The target was a bacterial ASCH domain-containing protein, possibly a single domain of a longer chain, and the binder was a 92-residue minibinder.

Target sequence: MPLHKILLRSRPFNAIKNGTKTVEVRANKKVGRLDYAQVAEGDYMVFINQETGKSVKCLVERVTLYKDVKSLLLAEGVENTLSSGGDLEAGIKSIESITDYKKVIANKGVFAYRIKLIV

Starting binder sequence: MKLTKAEVAEAIKAAVREANPEVFAELEEEPDGSYALLIRDAATGEEVNNLYVLARDIDKLLDDDDPPDEAEVTIIDLETLRRSVLRVRLRN

In silico complex, binder last:
């Protein structure tokens, strides 16, 4: 099964490791060789902590495409998705502030990947 | 004066061209604040590598009120996990 390698900062990485972050979010776009539209249920995501170099492997259990960030966060839960501790509005702002995300999401949507830590 | 994201991105692209004129880079910000550094062949436009500039180095450049003439950023290849350094000119 395909492996998708993804950089994270320590806070979201640790949230995956401790089980509080169960959803990863990516706009429907291609970034180099990684086309987020091609990530499927049964694939693996390997998250790499860019600060420590440590990694964790997750199974992608579910892939859902949402029309906008608000719909995604309402359906998946802000606390399951974002480790920042903010509310819905803060979560929307955080995701849409990523360069090109607001435009890409408006045109092509945003993926939620439900992930299960393997080890 | 602080640099903008656009100024940092342009400086990194210029550094890639200076380091290897046979390639050029396109940059895309990732949710963690790192920048995907898509390396393309200068003659053909074909993708030859996909690297990443670490978020911490981007943060430092954006937060600096008095940026230096040159800085160093760390690049990682996620397939090999090899790290390297790119020297970036922030002023002419």
């Amino acid at each position: 099964m395909p492996l998708h390698k993804i950089l994270l900062r320590s806070r979201p990485f640790n949230a995956i490791k401790n089980g509080t972050k169960t959803v990863e979010v990516r706009a429907n776009k291609k970034v180099g060789r990684l086309d987020y539209a091609q990530v499927a249920e049964g694939d693996y995501m390997v998250f790499i902590n860019q600060e420590t170099g440590k990694s964790v492997k997750c199974l992608v259990e579910r892939v859902t495409l949402y029309k906008d960030v608000k719909s995604l966060l309402l359906a998946e839960g802000v606390e399951n998705t974002l480790s920042s501790g903010g509310d819905l509005e803060a979560g929307i702002k955080s995701i849409e502030s990523i360069t090109d995300y607001k435009k890409v999401i408006a045109n092509k949507g945003v993926f939620a990947y439900r992930i299960k830590l393997i080890v | 004066m602080k640099l903008t994201k656009a100024e940092v991105a342009e400086a990194i692209k210029a550094a890639v061209r200076e380091a290897n004129p046979e390639v050029f880079a396109e940059l895309e910000e990732e949710p963690d604040g790192s920048y995907a550094l898509l390396i393309r062949d200068a003659a053909t436009g074909e993708e030859v590598n996909n690297l990443y500039v670490l978020a911490r180095d981007i943060d430092k450049l954006l937060d600096d009120d008095d940026p230096p003439d040159e800085a160093e950023v760390t690049i990682i290849d996620l397939e090999t996990l090899r790290r390297s350094v790119l020297r970036v000119r922030l002023r002419n």

The site combined a target strand bearing Lys5, Leu7 and Leu8, loops bearing Arg9, Val31, Arg33, Gln50 and Thr99, and the side chains of Arg26, Tyr36 and Tyr101. It thus offered both positive charge and nonpolar surface. All structures and binding effects described here were computed, and none was measured. Each mutant was built on and compared with the baseline, the best design up to that point.

Leu54Val, placed in the starting binder, was predicted to favor binding. This loop residue had only grazed target Leu7 and Gln50, and valine grazed Gln50 alone. Elsewhere, binder Ile76 gained packing against Leu7 and Gln50, and binder Leu81 against target Ile48, so the smaller side chain may have let its neighbors settle closer. The mutant became the baseline.

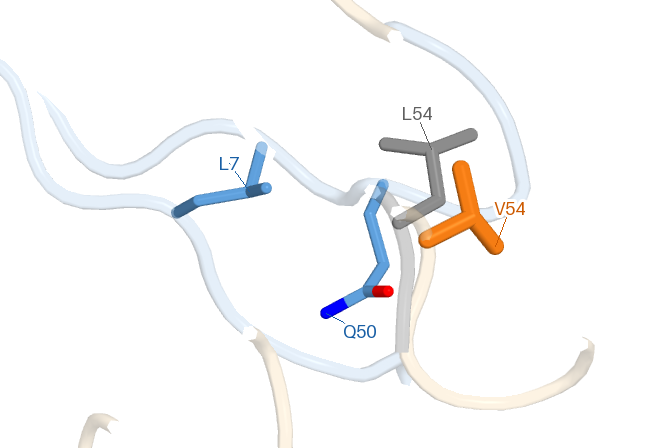
Leu54Val beside target Leu7 and Gln50, with the old side chain in gray, the new one in orange and target residues in blue. Only one of the repeated predictions is pictured each time, with dashes for its possible hydrogen bonds; only those that persist from model to model count as bonds in the text.

The computed effect of Glu47Asp was unfavorable. From a binder loop, the glutamate had lain against target Gly32 and Arg33, forming a salt bridge with the arginine and a hydrogen bond to its backbone. Aspartate kept the bridge but lost the backbone bond and Gly32, suggesting that reach mattered as well as charge.

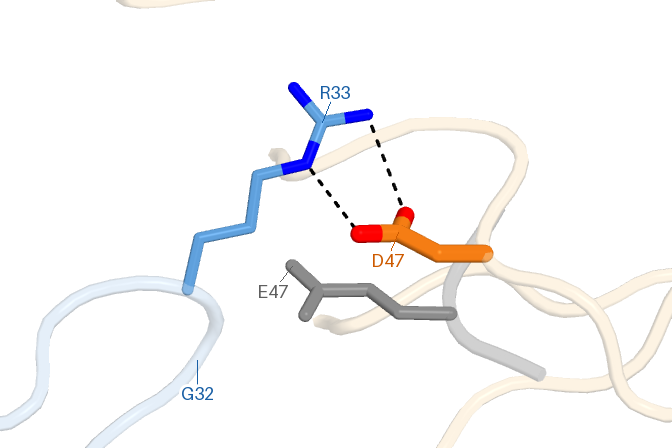
Glu47Asp with target Gly32 and Arg33.

Ser34Tyr gave a modelled interface that was likely worse than the baseline's. In the binder's second strand, serine had scarcely reached target Leu7 and Gln50, whereas tyrosine packed against both and hydrogen-bonded to Arg26. However, binder Glu47 loosened its hold on target Arg33, perhaps because the bulky ring shifted the fit.

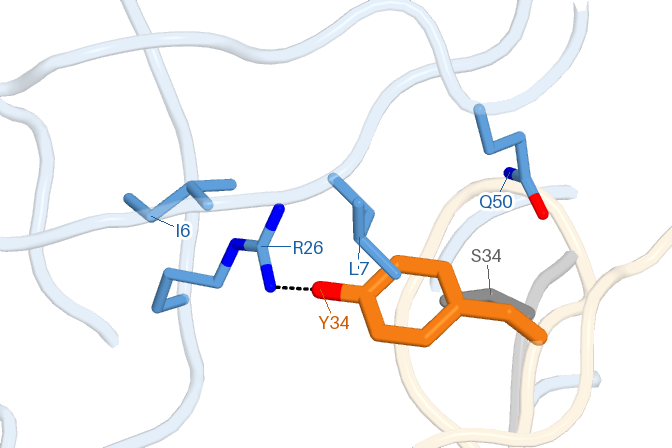
Ser34Tyr with target Ile6, Leu7, Arg26 and Gln50.

According to the prediction, the mutant combining Glu30Arg and Leu38Val bound far worse than the baseline. Glu30, in the binder's first strand, had formed a salt bridge with target Arg26, and arginine put like charges together instead. In the second strand, Val38 kept target Gly32 but lost Val31. Repulsion was a plausible cause, although this mutant did not separate the changes.

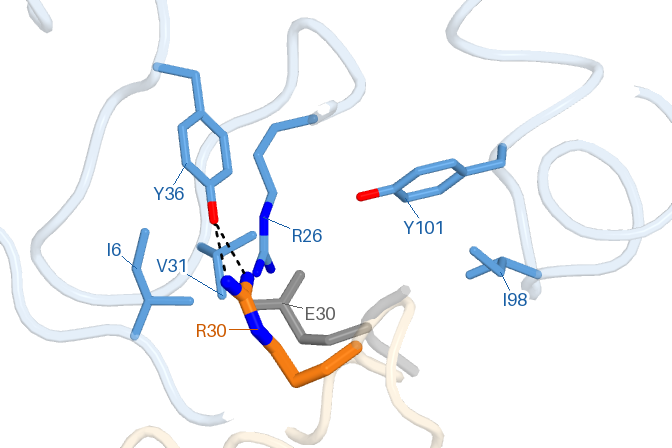
Glu30Arg with target Arg26, Val31, Tyr36 and nearby residues.

Glu47Pro with Leu86Ile was predicted to yield a severely impaired binder. Proline, being short and uncharged, kept none of the glutamate's contacts with target Gly32 and Arg33. Binder position 86, in the fifth strand, made no lasting target contact with either side chain. The loss at position 47 was the likelier cause, though it was not isolated.

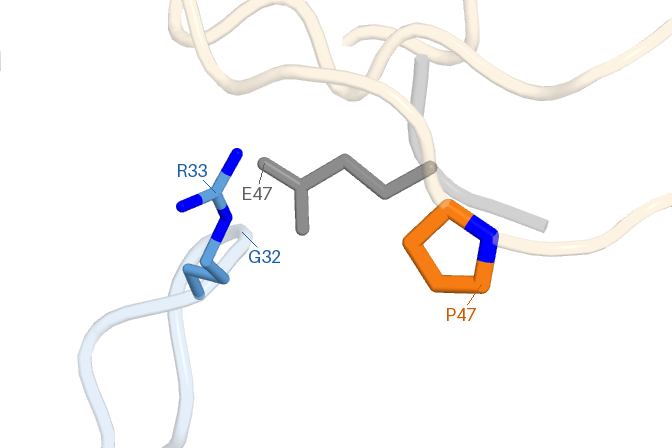
Glu47Pro with target Gly32 and Arg33.

Leu38Ile appeared inconsequential for predicted binding and was not kept. Isoleucine covered target Val31 and Gly32 as leucine had, suggesting that this nonpolar patch accepted either shape.

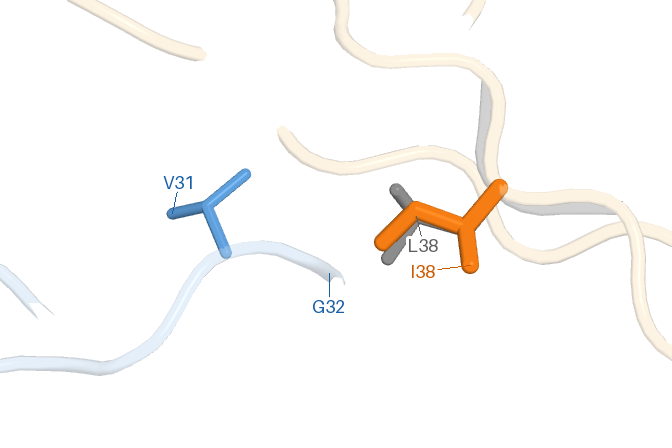
Leu38Ile with target Val31 and Gly32.

For Asp32Tyr together with Leu38His, the computed effect was strongly unfavorable. In a binder loop, Tyr32 retained the aspartate's packing on target Leu8 and backbone hydrogen bond to Arg9, and also reached Pro12 and Lys21. The more polar His38 kept target Val31 but lost Gly32, while binder Glu47 lost its salt bridge and hydrogen bond with target Arg33. Either change could have caused that disruption.

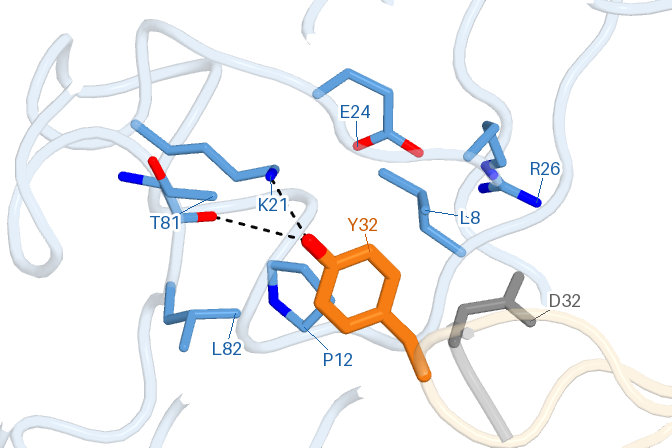
Asp32Tyr with target Leu8, Pro12, Lys21 and nearby residues.

The interface modelled for Glu29His was likely poorer than that of the baseline. This first-strand glutamate had rested on target Ile98 and Thr99 and hydrogen-bonded to the threonine's side chain and backbone. Histidine retained only the packing on Thr99, presumably because its ring could not reproduce the carboxylate's bonding geometry.

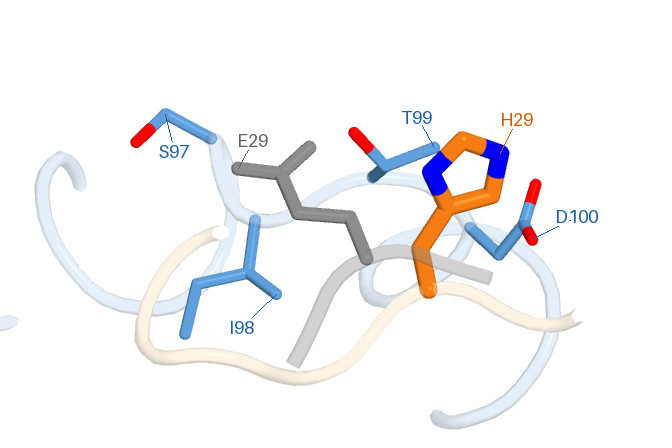
Glu29His with target Ser97, Ile98, Thr99 and Asp100.

When Glu29His was paired with Leu81Val, the mutant was predicted to bind worse than the baseline. Histidine again lost the hydrogen bonds to target Thr99, and the shorter Val81, in the fifth strand, only brushed target Ile48, against which leucine had packed. Since Glu29His was unfavorable alone, no separate cost could be assigned to the valine.

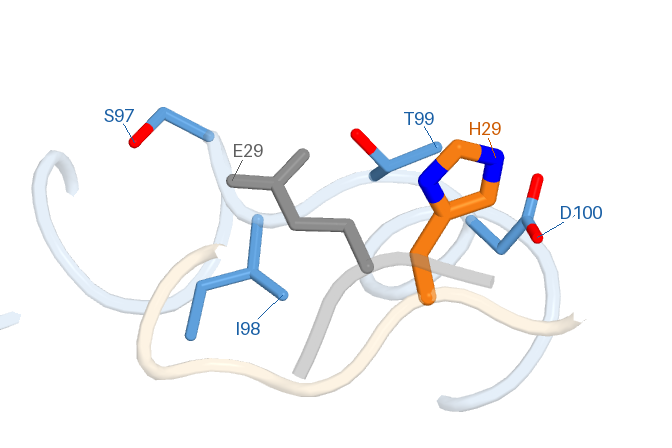
Glu29His, in the mutant also carrying Leu81Val, with target Ile98, Thr99 and their neighbors.

The computed verdict on Ser34Thr was an improved binder. Threonine, like serine, lay only lightly against target Leu7 and Gln50, though it also approached Arg9. Binder Gly33 gained a backbone hydrogen bond to that arginine, and binder Ala55 packed against it. Beta-branched residues suit strands, so threonine may have helped by steadying the local backbone. This mutant became the baseline.

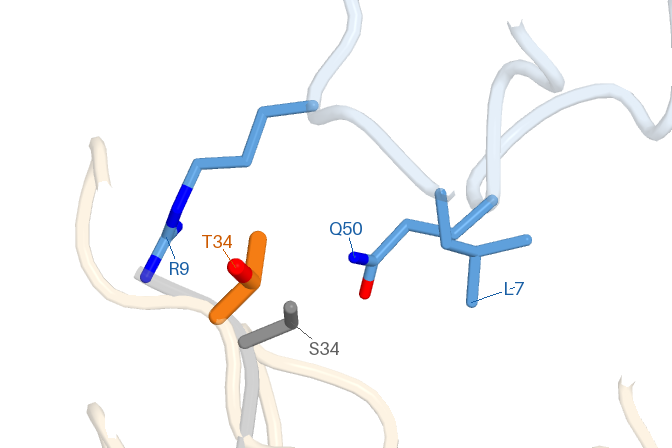
Ser34Thr with target Leu7, Arg9 and Gln50.

Glu30Gln, introduced into that baseline, seemed unfavorable to predicted binding. Glutamine still touched target Val31 but lost the salt bridge to Arg26 and the hydrogen bond to Tyr36. As the two side chains are similar in size, the result pointed to the importance of the negative charge.

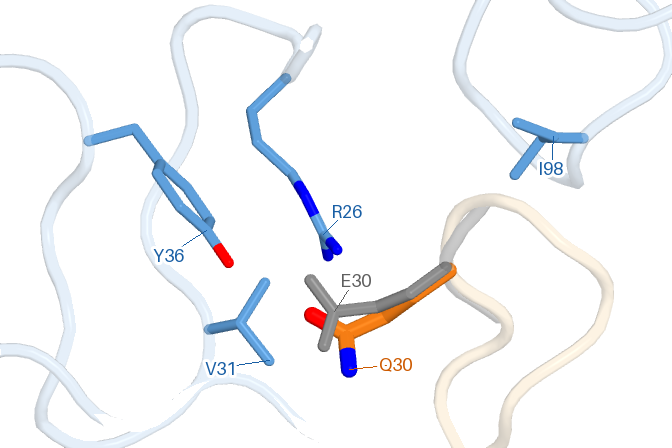
Glu30Gln with target Arg26, Val31, Tyr36 and Ile98.

Glu30Arg on its own had a strongly unfavorable computed effect. The complex could not be modelled with confidence, so no contacts could be assigned to the arginine. The outcome was consistent with repulsion from target Arg26 replacing the glutamate's attraction, and suggested that this change could have accounted for the earlier result with Leu38Val.

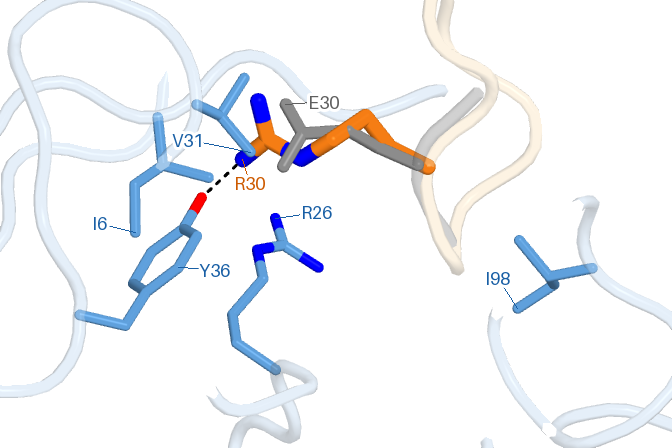
Glu30Arg with target Ile6, Arg26, Val31, Tyr36 and Ile98.

With Glu29Tyr, the predicted interface was likely inferior to the baseline's. Tyrosine lay against target Thr99 and made a backbone hydrogen bond to target Lys29, but gave up the Ile98 contact and the hydrogen bonds to Thr99. As with histidine, a ring appeared to be a poor substitute for the flexible carboxylate.

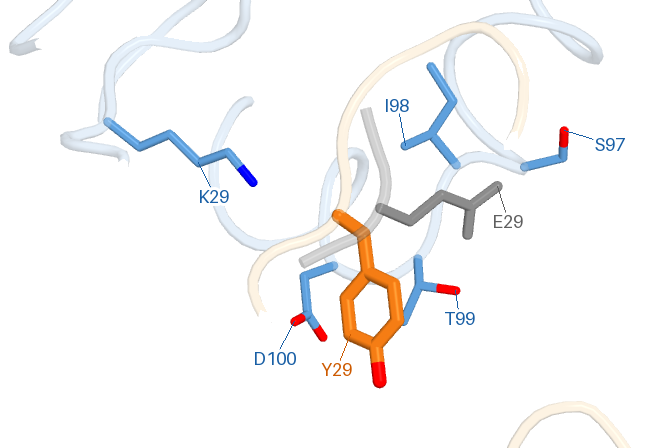
Glu29Tyr with target Lys29, Ile98, Thr99 and nearby residues.

The prediction for Pro31Phe was weaker binding than the baseline. This first-strand proline had nestled against target Arg26, Ile98 and Tyr101. Phenylalanine kept Ile98, reached Val25, Leu82 and Ile95, and made a backbone hydrogen bond to Tyr101, but no longer packed on Arg26. Binder Glu29 also lost its bond to the target Thr99 backbone, so the larger ring may have displaced the strand.

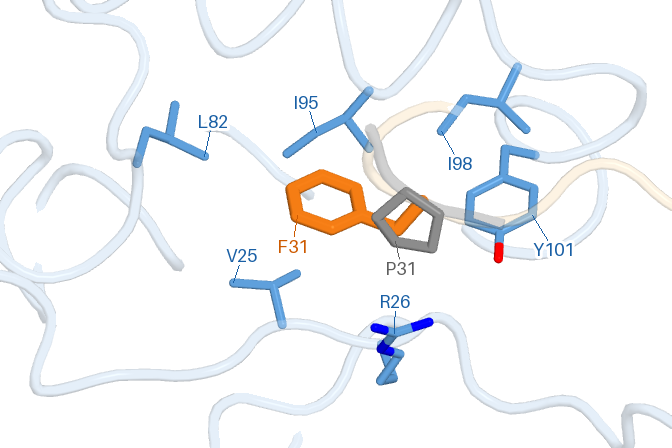
Pro31Phe with target Val25, Arg26, Leu82, Ile95, Ile98 and Tyr101.

Thr34Gly was judged by the computation to be a greatly impaired binder. Glycine lost the threonine's light contacts with target Leu7, Arg9 and Gln50, which hardly explained so large an effect. Its flexibility may have destabilized the strand, in keeping with the earlier advantage of threonine over serine.

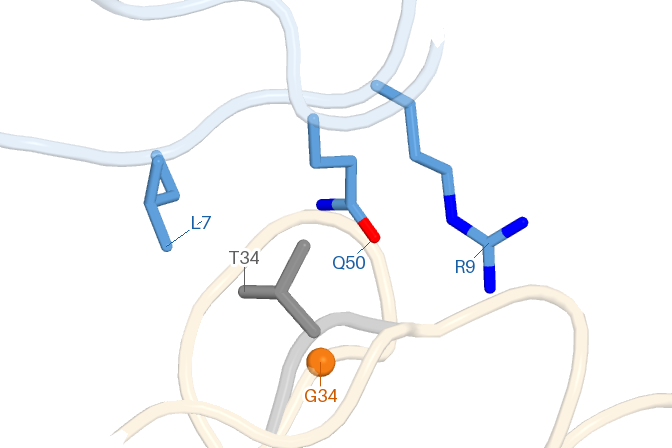
Thr34Gly with target Leu7, Arg9 and Gln50.

Ala36Val and Asn50His together appeared favorable to binding in the model. In the binder's second strand, valine packed against target Val31, which alanine had only skimmed. In the third, histidine lay against target Arg33 and hydrogen-bonded to its backbone, where asparagine had made only glancing contact. Binder Tyr52 also gained a hydrogen bond to the target Leu7 backbone. Both larger side chains plausibly filled spare space, but neither could be credited alone. The pair was carried into the baseline.

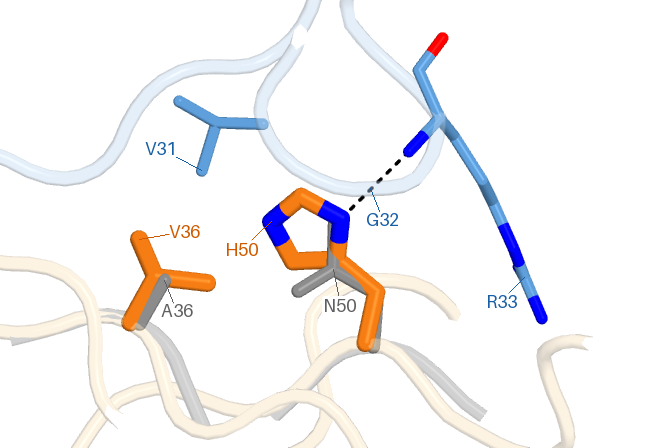
Asn50His and Ala36Val with target Val31, Gly32 and Arg33.

The predicted effect of Glu30Asp with Ala55Asp was strongly unfavorable. The shorter Asp30 kept the salt bridge to target Arg26 but lost the hydrogen bond to Tyr36. Asp55, in the binder's second helix, added a salt bridge to target Arg9 and further hydrogen bonding to Gln50, while binder Tyr52 lost its bond to the target Leu7 backbone. The new polar contacts did not rescue the mutant, and neither change was isolated.

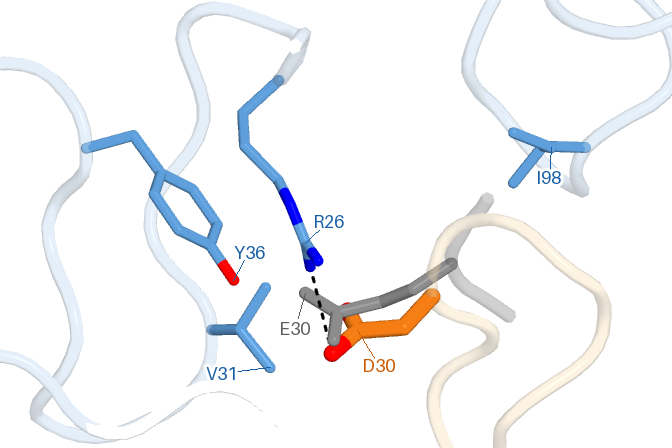
Glu30Asp with target Arg26, Val31, Tyr36 and Ile98.

Lys5Leu gave a computed interface about equal to the baseline's and was not retained. In the binder's first helix, lysine had been marginally in contact with target Ser97 and Thr99, and leucine only with Thr99. The position probably lay too near the rim for its charge to matter.

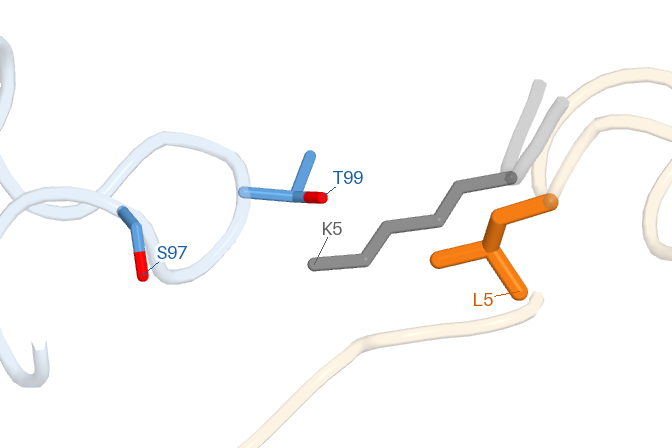
Lys5Leu with target Ser97 and Thr99.

The mutant carrying Glu30Asp and Glu47Pro was predicted to bind far worse than the baseline. Here Asp30 kept its bonds to both target Arg26 and Tyr36, whereas Pro47 again lost contact with target Gly32 and Arg33. This pointed toward the proline, although a cost from the shorter acid could not be excluded.

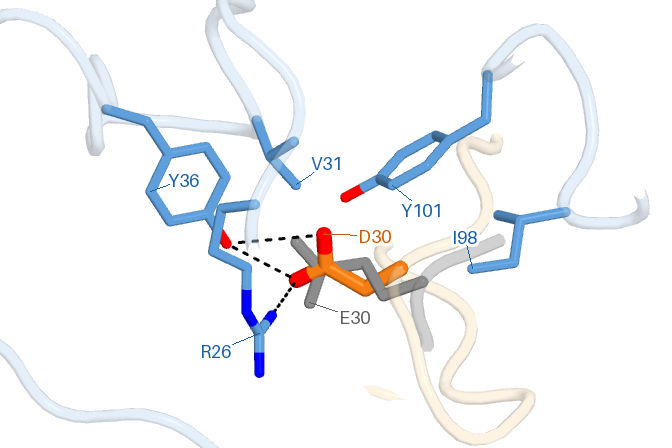
Glu30Asp, in the mutant also carrying Glu47Pro, with target Arg26, Tyr36 and nearby residues.

The best design overall carried Leu54Val, Ser34Thr, Ala36Val and Asn50His. It was predicted to bind far better than the starting design, and its interface was modelled with confidence.

Final binder sequence: MKLTKAEVAEAIKAAVREANPEVFAELEEEPDGTYVLLIRDAATGEEVNHLYVVARDIDKLLDDDDPPDEAEVTIIDLETLRRSVLRVRLRN

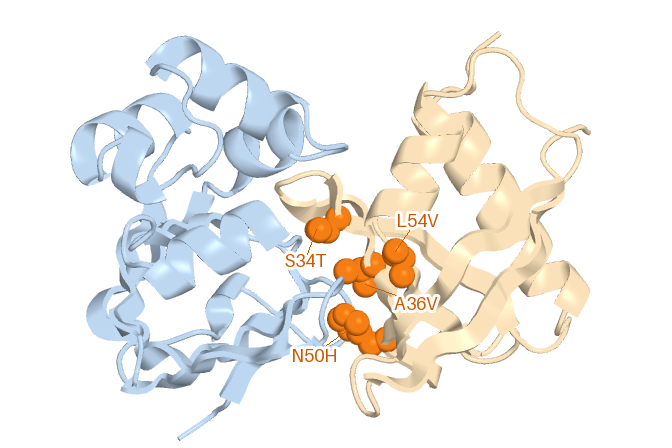
The final complex, with the target in pale blue, the binder in pale orange and side chains differing from the start as orange spheres.

Taken together, the predictions favored a binder that met this target's polar groups with acids of sufficient reach. Binder Glu30 paired with target Arg26 and Tyr36, Glu47 with Arg33, and Glu29 with Thr99, and every tested replacement of these glutamates, alone or in combination, lowered predicted binding. Between the acids, compact side chains were preferred: proline at binder position 31, against target Ile98 and Tyr101, threonine at 34 and valine at 54. The target loop from Val31 to Arg33 suited leucine or isoleucine at binder position 38, along with Val36 and His50 as a pair. Binder Tyr52 and Ile76 covered target Leu7, and Asp59 paired with target Arg9, although these positions were never varied. The predictions disfavored a neutral or, above all, positive residue at binder position 30, a shortened acid at 47, glycine at 34, and aromatic rings at 29, 31 or 34, even where those rings made new contacts.